# Minibinder design against a CHC2-type zinc finger protein

A tyrosine, with a broad ring for packing and a hydroxyl for hydrogen bonding, marked one end of the site on this target, a CHC2-type zinc finger domain-containing protein from unclassified Deltaproteobacteria. The site was mostly helical, and the binder was a 73-residue minibinder with three helices. All structures and effects described here were computed, not measured in experiments.

Target sequence: MNRVSDKYLRDLLREVVSLRANNCCEWPGCKNTECDPHHFFTKDNLSIRYSPESCLWLCQSHHTGRISAHSQPKIFEAMIIYYQVRTIEWLQEVIVRKNQIITVAPEIYREEQKEKLLAELKRLGIRGWRP

Starting binder: QRRRERVRRERRRLRDPRRRLERLRARARAEERRSSGSGSSSSSRVARELLSLLNYIAVAFDIIEEALEELEQ

Structure prediction before any mutation:
Amino acid sequence: MNRVSDKYLRDLLREVVSLRANNCCEWPGCKNTECDPHHFFTKDNLSIRYSPESCLWLCQSHHTGRISAHSQPKIFEAMIIYYQVRTIEWLQEVIVRKNQIITVAPEIYREEQKEKLLAELKRLGIRGWRP
Amino acid sequence: QRRRERVRRERRRLRDPRRRLERLRARARAEERRSSGSGSSSSSRVARELLSLLNYIAVAFDIIEEALEELEQ
């Protein structure tokens, strides 16, 4: 059918989130560059699974460590708002997005997400990106 | 020494986000009531979820402000 796989989209998402964050951990005050995308709400939710707006770029320590987004989600959420890494308006937008219902066929949805992610890469200065 | 001045700057910087938080909480509360009265369960669910998270963040703000106040003393 088509070649837009879940893995292809996750790789694109990773590139967008990394570039948007200048490849620097987004935990307040952190400068680590070895990071992964962290979904603010579960990525099992299709409406946000490939959404860069729903992600932060976090190093291992702040993603899955002892004091991290996974182990202390309440502290994490407060910290990113308190130190203005993200805004209250952003939080509202992500909640609205995660509550959207996806009504198109999976193949069509993935093609749409590919187009959005490639457009975002282009906006961030990457042209002709090919996985 | 310079710690108290830094803490005061941090508290001043954060005043605006707290006002925006309170405005959004009030709006979410009003939206929840309107949605409940109309019988729209999906709109009411979004408003409840938003309000729940904003209330939680407000509590965390209080904890952070209290810690900053303690350092100022």
């Amino acid at each position: 059918m088509n070649r837009v796989s879940d893995k292809y989209l996750r790789d694109l998402l990773r590139e967008v989130v990394s570039l948007r964050a200048n490849n620097c951990c987004e935990w307040p005050g952190c400068k680590n560059t070895e990071c992964d995308p962290h979904h603010f709400f579960t990525k099992d939710n299709l409406s946000i699974r490939y959404s860069p707006e729903s992600c932060l770029w976090l190093c291992q320590s702040h993603h899955t460590g002892r004091i991290s987004a996974h182990s202390q989600p309440k502290i994490f959420e407060a910290m990113i708002i308190y130190y203005q890494v993200r805004t209250i308006e952003w939080l509202q937008e992500v909640i609205v997005r995660k509550n959207q219902i996806i009504t198109v066929a999976p193949e069509i949805y993935r093609e749409e997400q590919k187009e959005k992610l490639l457009a975002e890469l282009k906006r961030l200065g990457i042209r002709g990106w090919r996985p | 020494q310079r710690r108290r001045e830094r803490v005061r700057r941090e508290r001043r910087r954060l005043r605006d986000p707290r006002r925006r938080l309170e405005r959004l909480r009030a709006r979410a509360r009003a939206e929840e009531r309107r949605s409940s009265g109309s019988g729209s369960s999906s709109s009411s669910r979004v408003a409840r979820e938003l309000l729940s998270l904003l209330n939680y963040i407000a509590v965390a703000f209080d904890i952070i402000e209290e810690a900053l106040e303690e350092l100022e003393q």

Each design was made from the best one so far, the incumbent, and compared with it. Residues belong to the binder unless labeled as the target's.

1. Ala60 to Val was predicted to be harmless. This helix 3 position went from grazing target Ala78 to packing against it, but the closer fit brought no advantage, and the starting design remained the incumbent.

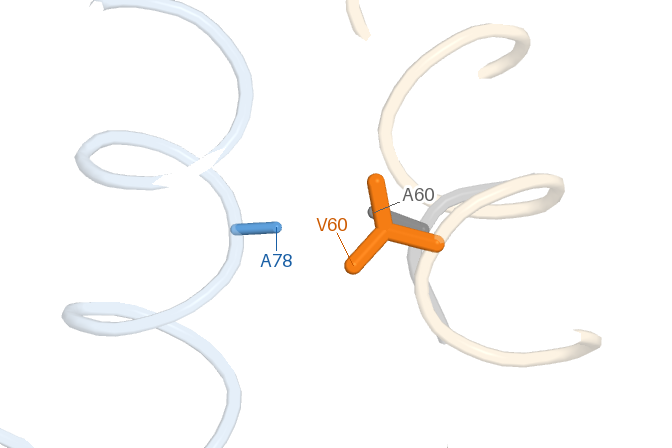
Ala60 to Val beside target Ala78, with the old side chain in gray, the new one in orange and the target in blue. Dashes in these pictures mark polar contacts in a single prediction; the text counts only contacts that most of the models share.

2. Pro17 to Gln, Ile57 to Phe and Leu71 to Glu together left predicted binding about the same. Phe57 kept the contact with target Ile81 and also reached target Glu77, Ala78 and Leu91, suggesting room for a ring. Position 17 stayed against target Gln84, and position 71 stayed clear of the interface. None was kept.

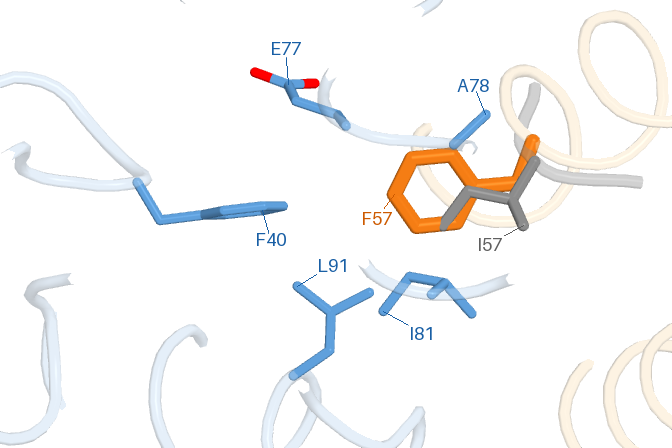
Ile57 to Phe with target Phe40, Glu77, Ala78, Ile81 and Leu91.

3. Val46 to Met, Leu54 to Arg and Leu68 to Ser were computed to be unfavorable as a set. Val46 had rested on target Asn99, Leu54 had brushed target Ile88 and Leu91, and Leu68 had skimmed target Tyr82. The new complex could not be placed reliably. A charge beside nonpolar residues may have hurt, but no replacement could be singled out.

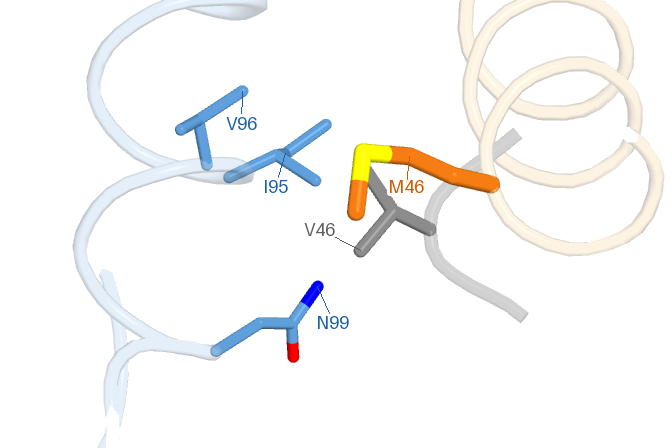
Val46 to Met near target Ile95, Val96 and Asn99.

4. Ile57 to Thr with Glu65 to Val was predicted to diminish binding. Ile57 had packed against target Ile81, while Glu65 had only grazed target Tyr82. The resulting pose was uncertain, leaving it a conjecture that the smaller, more polar threonine covered the target isoleucine poorly.

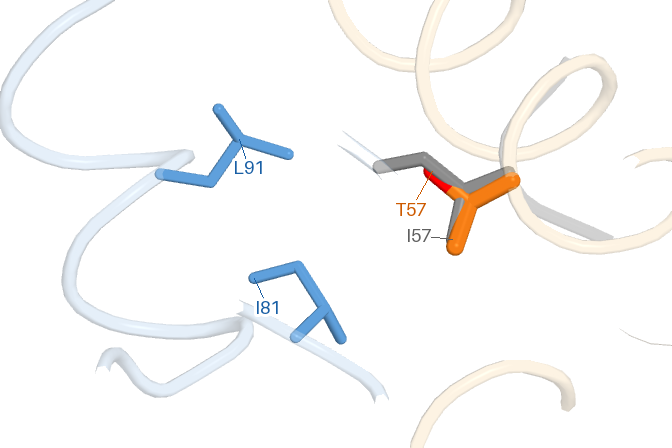
Ile57 to Thr near target Ile81 and Leu91.

5. Leu24 to Met was predicted to boost binding greatly. From helix 2, methionine retained leucine's contact with target Ile88 and extended to target Gln92, probably helped by its longer, flexible chain. Phe61 also gained target Ala78, although Arg20 lost its salt bridge to target Glu89. This design became the incumbent.

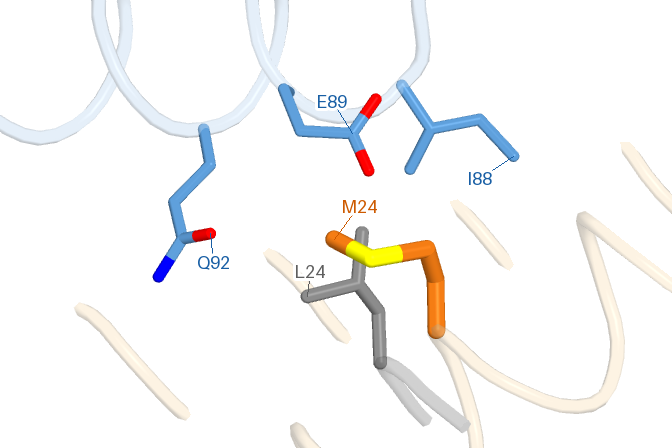
Leu24 to Met with target Ile88, Glu89 and Gln92.

6. With Ser42 to Glu, the modelled interface deteriorated. The serine, in helix 3, had made no lasting contact, whereas glutamate just reached target Asn99. Phe61 lost its packing on target Ala78, so a small shift of the helix may have been responsible.

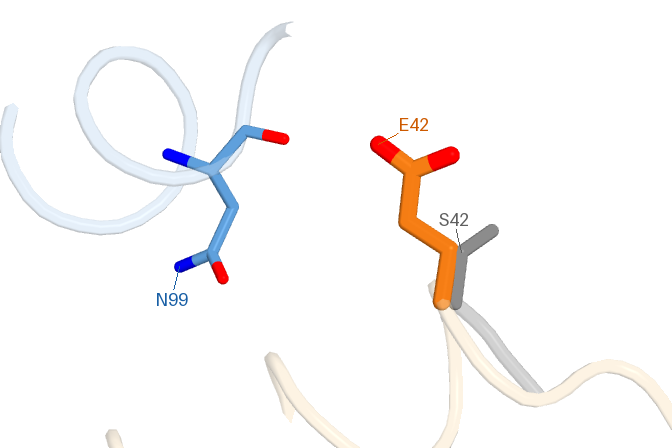
Ser42 to Glu beside target Asn99.

7. Arg3 to His made no appreciable difference to predicted binding. Neither side chain engaged the target from this end of helix 1, and the incumbent stood.

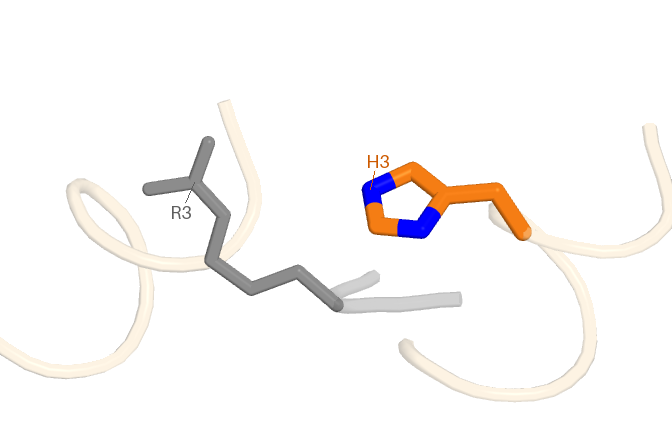
Arg3 to His, with the old binder overlaid on the new pose and no target residue close enough to draw.

8. Phe61 to Glu was predicted to be very harmful. The ring had lain against target Ala78, Ile81 and Tyr82, and without it no dependable pose emerged. Glutamate presumably could neither cover this nonpolar patch nor find a partner for its charge there.

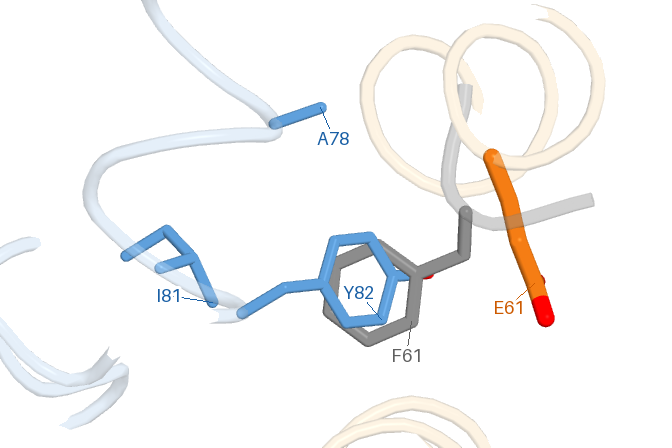
Phe61 to Glu with target Ala78, Ile81 and Tyr82.

9. Gln1 to Ser and Arg12 to Ala gave a design predicted to bind more tightly. Neither position held a steady target contact before or after, so the effect appeared indirect. Elsewhere, Arg27 formed a salt bridge with target Glu89 and Val46 settled onto target Ile95 and Val96, while Leu21 lost its packing on target Ile88. Both replacements were carried forward.

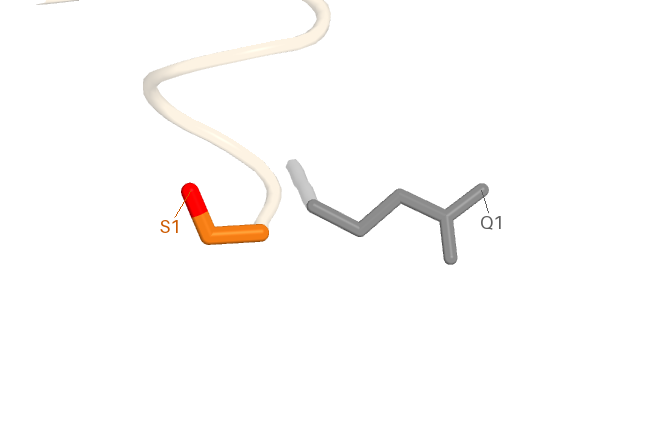
Gln1 to Ser, with the old binder overlaid on the new pose and no target residue within drawing range.

10. Arg27 to Tyr with Leu50 to Phe was computed to be strongly unfavorable. Tyr27 gave up the salt bridge to target Glu89 and only brushed target Gln92. Phe50 met the same target residues as leucine had (Ile88, Leu91, Gln92 and Ile95), but Val46 lost target Ile95. Crowding by the ring, the missing charge pair, or both could have been the cause.

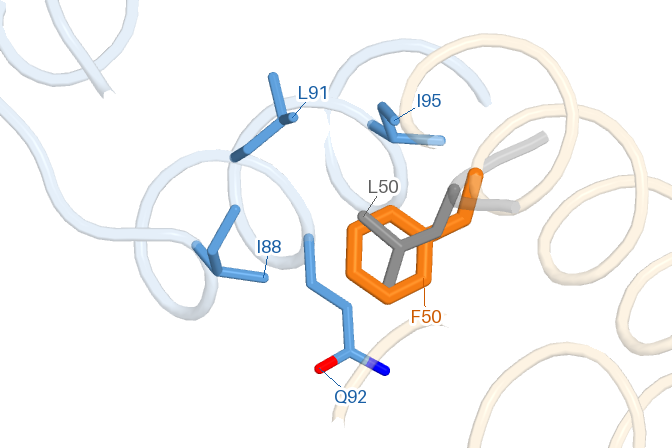
Leu50 to Phe among target Ile88, Leu91, Gln92 and Ile95.

11. After Val46 to Ile, Val59 to Pro and Ile63 to Leu, the modelled interface improved. Ile46 offered a larger nonpolar side chain to the same target residues, Ile95 and Val96. Position 59 remained out of contact, and Leu63 loosened from target Ile75. Leu14 gained a backbone hydrogen bond to target Gln84, and Ile57 and Ala60 packed against target Ile81 and Lys74, respectively. All three replacements entered the incumbent, their separate contributions unknown.

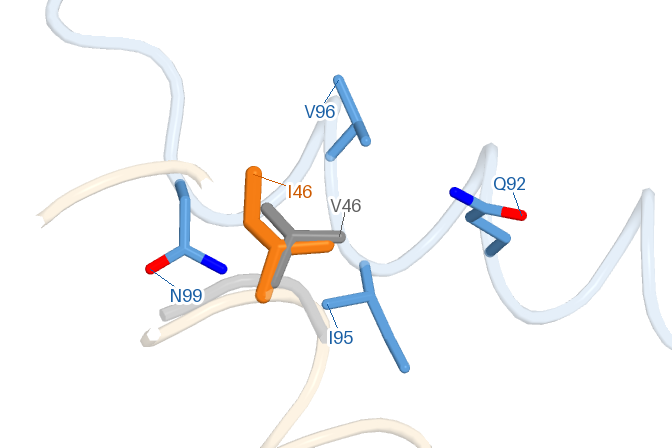
Val46 to Ile with target Gln92, Ile95, Val96 and Asn99.

12. The design with Leu21 to Asn and Leu53 to His was predicted to bind much more weakly. His53 kept target Leu91, exchanged target Phe40 for Phe41 and hydrogen bonded to target Glu77. Asn21 grazed target Ile88, where leucine had held no steady contact, and both Leu14 and Arg20 lost interactions with target Gln84. Asparagine, a poor helix former, may have unsettled helix 2.

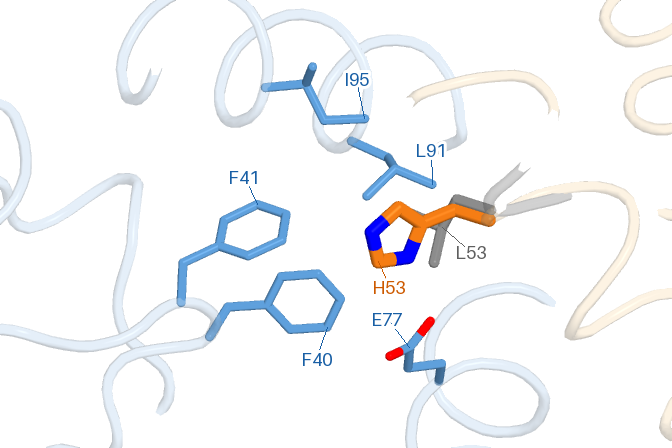
Leu53 to His with target Phe40, Phe41, Glu77, Leu91 and Ile95.

13. Leu53 to His paired with Ala60 to Val was predicted to be helpful. Histidine again packed against target Phe41 and Leu91 and made a hydrogen bond to target Glu77, which leucine could not. Val60 added target Ala78 to the existing contact with target Lys74. The Arg27 salt bridge was lost, yet this design became the incumbent. Valine alone had been neutral in design 1, which hinted at a role for histidine and cast suspicion on Asn21 in design 12, although the backgrounds differed.

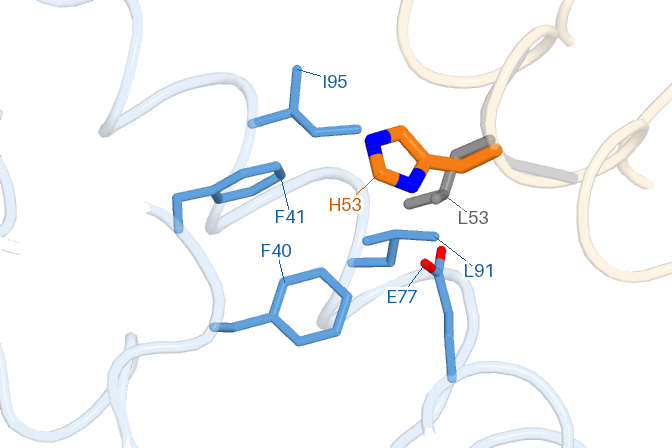
Leu53 to His amid target Phe40, Phe41, Glu77, Leu91 and Ile95.

14. Leu63 to Glu was computed to be neutral and was not kept. Position 63 no longer touched the target consistently, which probably explained why a charge was tolerated here but not at nearby position 61.

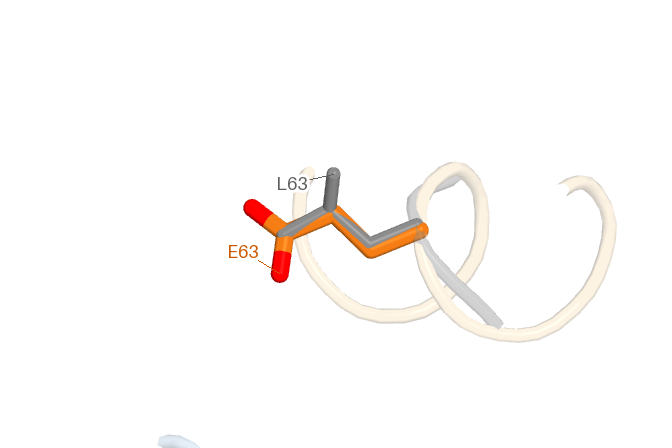
Leu63 to Glu, with no target residue near enough to show.

15. Arg20 to Pro with Ser42 to Glu was predicted to diminish binding sharply. Arg20 had lightly touched target Gln84 and Ile88, and proline kept only the latter, while Glu42 again grazed target Asn99. Tyr56 lost target Glu77, and Glu65 lost a hydrogen bond to target Tyr82. Proline may have distorted helix 2, but Glu42 had already been unfavorable alone.

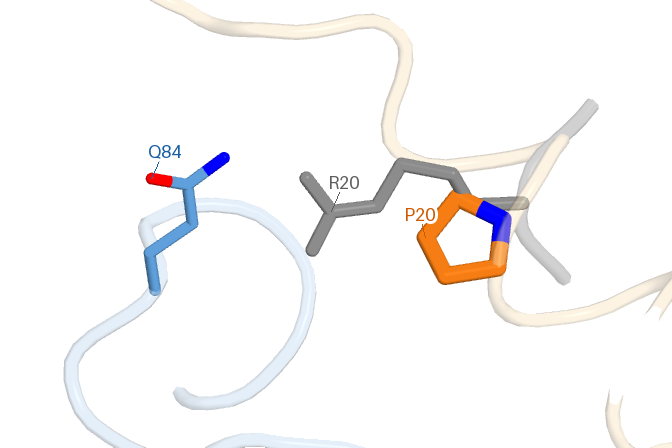
Arg20 to Pro near target Gln84.

16. Under Leu21 to Asn and Ile46 to Ala, the modelled interface deteriorated badly. Position 21 still only skimmed target Ile88. Ile46 had packed against target Val96, whereas alanine hardly reached it or target Ile95. Lost nonpolar packing was a plausible cause, though Asn21 could have contributed.

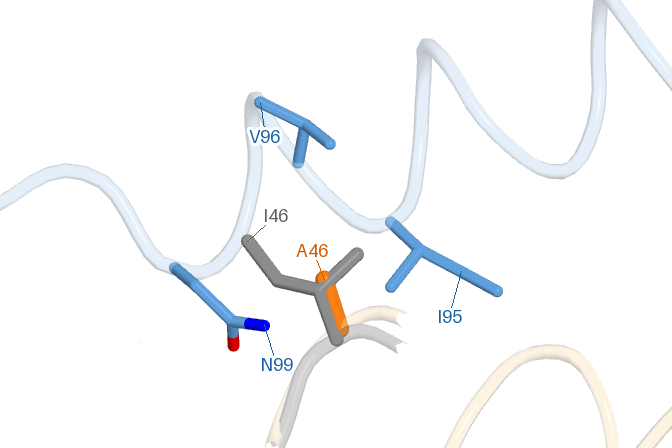
Ile46 to Ala with target Ile95, Val96 and Asn99.

17. Glu10 to Ser was predicted to be harmful. This helix 1 position lost only a faint contact with target Tyr83, too little to explain the result.

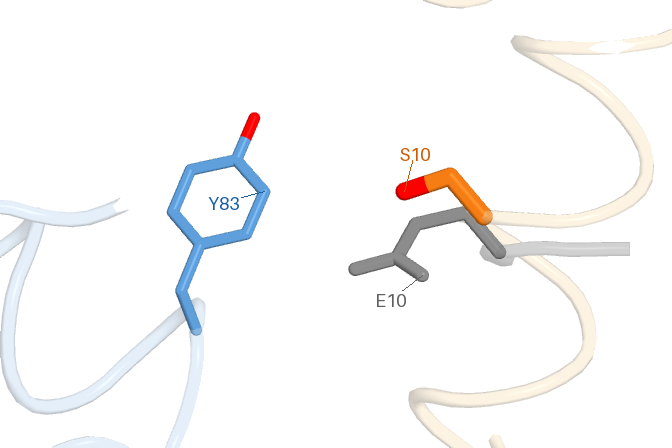
Glu10 to Ser near target Tyr83.

18. Pro17 to Ala with Ser42 to Glu left the modelled interface about as good as before. Alanine packed against target Tyr82 as proline had, and this time Glu42 stayed off the target. Glu10 and Arg13 gained interactions with target Tyr82, perhaps offsetting those that Leu14 lost with target Tyr83 and Gln84. The incumbent was retained.

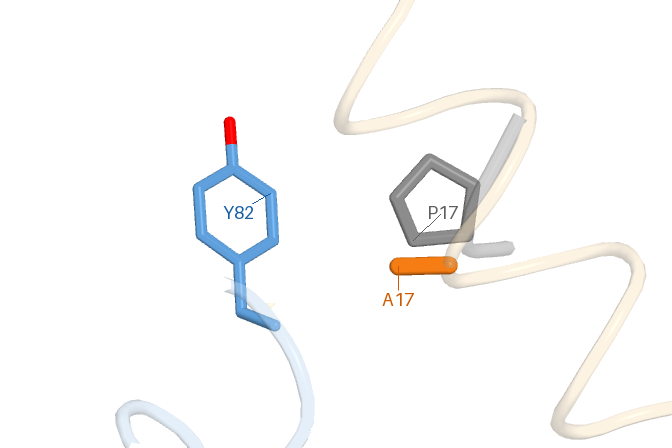
Pro17 to Ala beside target Tyr82.

19. Glu10 to Ser, Leu21 to Asn and Ser42 to Glu were together predicted to weaken binding. Ser10 lost touch with target Tyr83, Asn21 grazed target Ile88 as leucine had, and Glu42 brushed target Asn99. Leu14 let go of target Gln84. Since Ser10 and Glu42 had each been unfavorable alone, the part played by Asn21 remained unresolved.

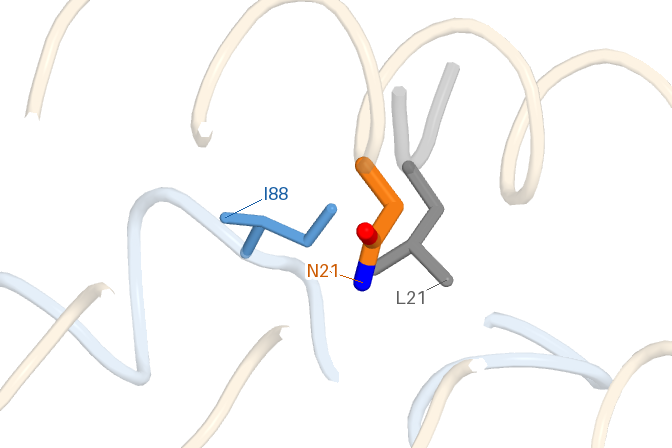
Leu21 to Asn near target Ile88.

Design 13 was the best overall, with a confidently modelled interface and much stronger predicted binding than the starting binder. It carried Ser1, Ala12, Met24, Ile46, His53, Pro59, Val60 and Leu63.

Final binder: SRRRERVRRERARLRDPRRRLERMRARARAEERRSSGSGSSSSSRIARELLSHLNYIAPVFDLIEEALEELEQ

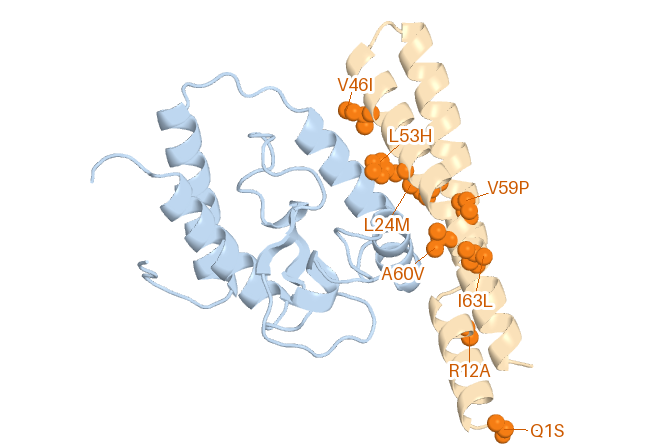
The final complex, with the target in pale blue, the binder in pale orange and side chains that differ from the start as orange spheres.

The predictions favored a mostly nonpolar helix 3 face laid along the target. It needed a large hydrophobic side chain at position 61, where phenylalanine covered target Ala78, Ile81 and Tyr82, with Ile57 alongside and Ile64 and Leu68 also against the tyrosine. Leu50 and Ile46 suited the stretch from target Leu91 to Val96, and methionine at 24, over target Ile88, gave the clearest gain from a single replacement. Leu14 and Pro17 met target Tyr82 from the other helices.

Polar groups fitted where they had partners: His53 with target Glu77, Tyr56 with the backbone of target Lys74, Glu65 with target Tyr82, Glu49 with target Lys98 and Asn99, and Arg45 with target Asn99. The predictions argued against glutamate at 61, serine at 10 and, in most designs, glutamate at 42. Pro20, Asn21, Tyr27, Ala46, Phe50, Arg54 and Thr57 also looked best avoided, though each was tried only alongside other replacements.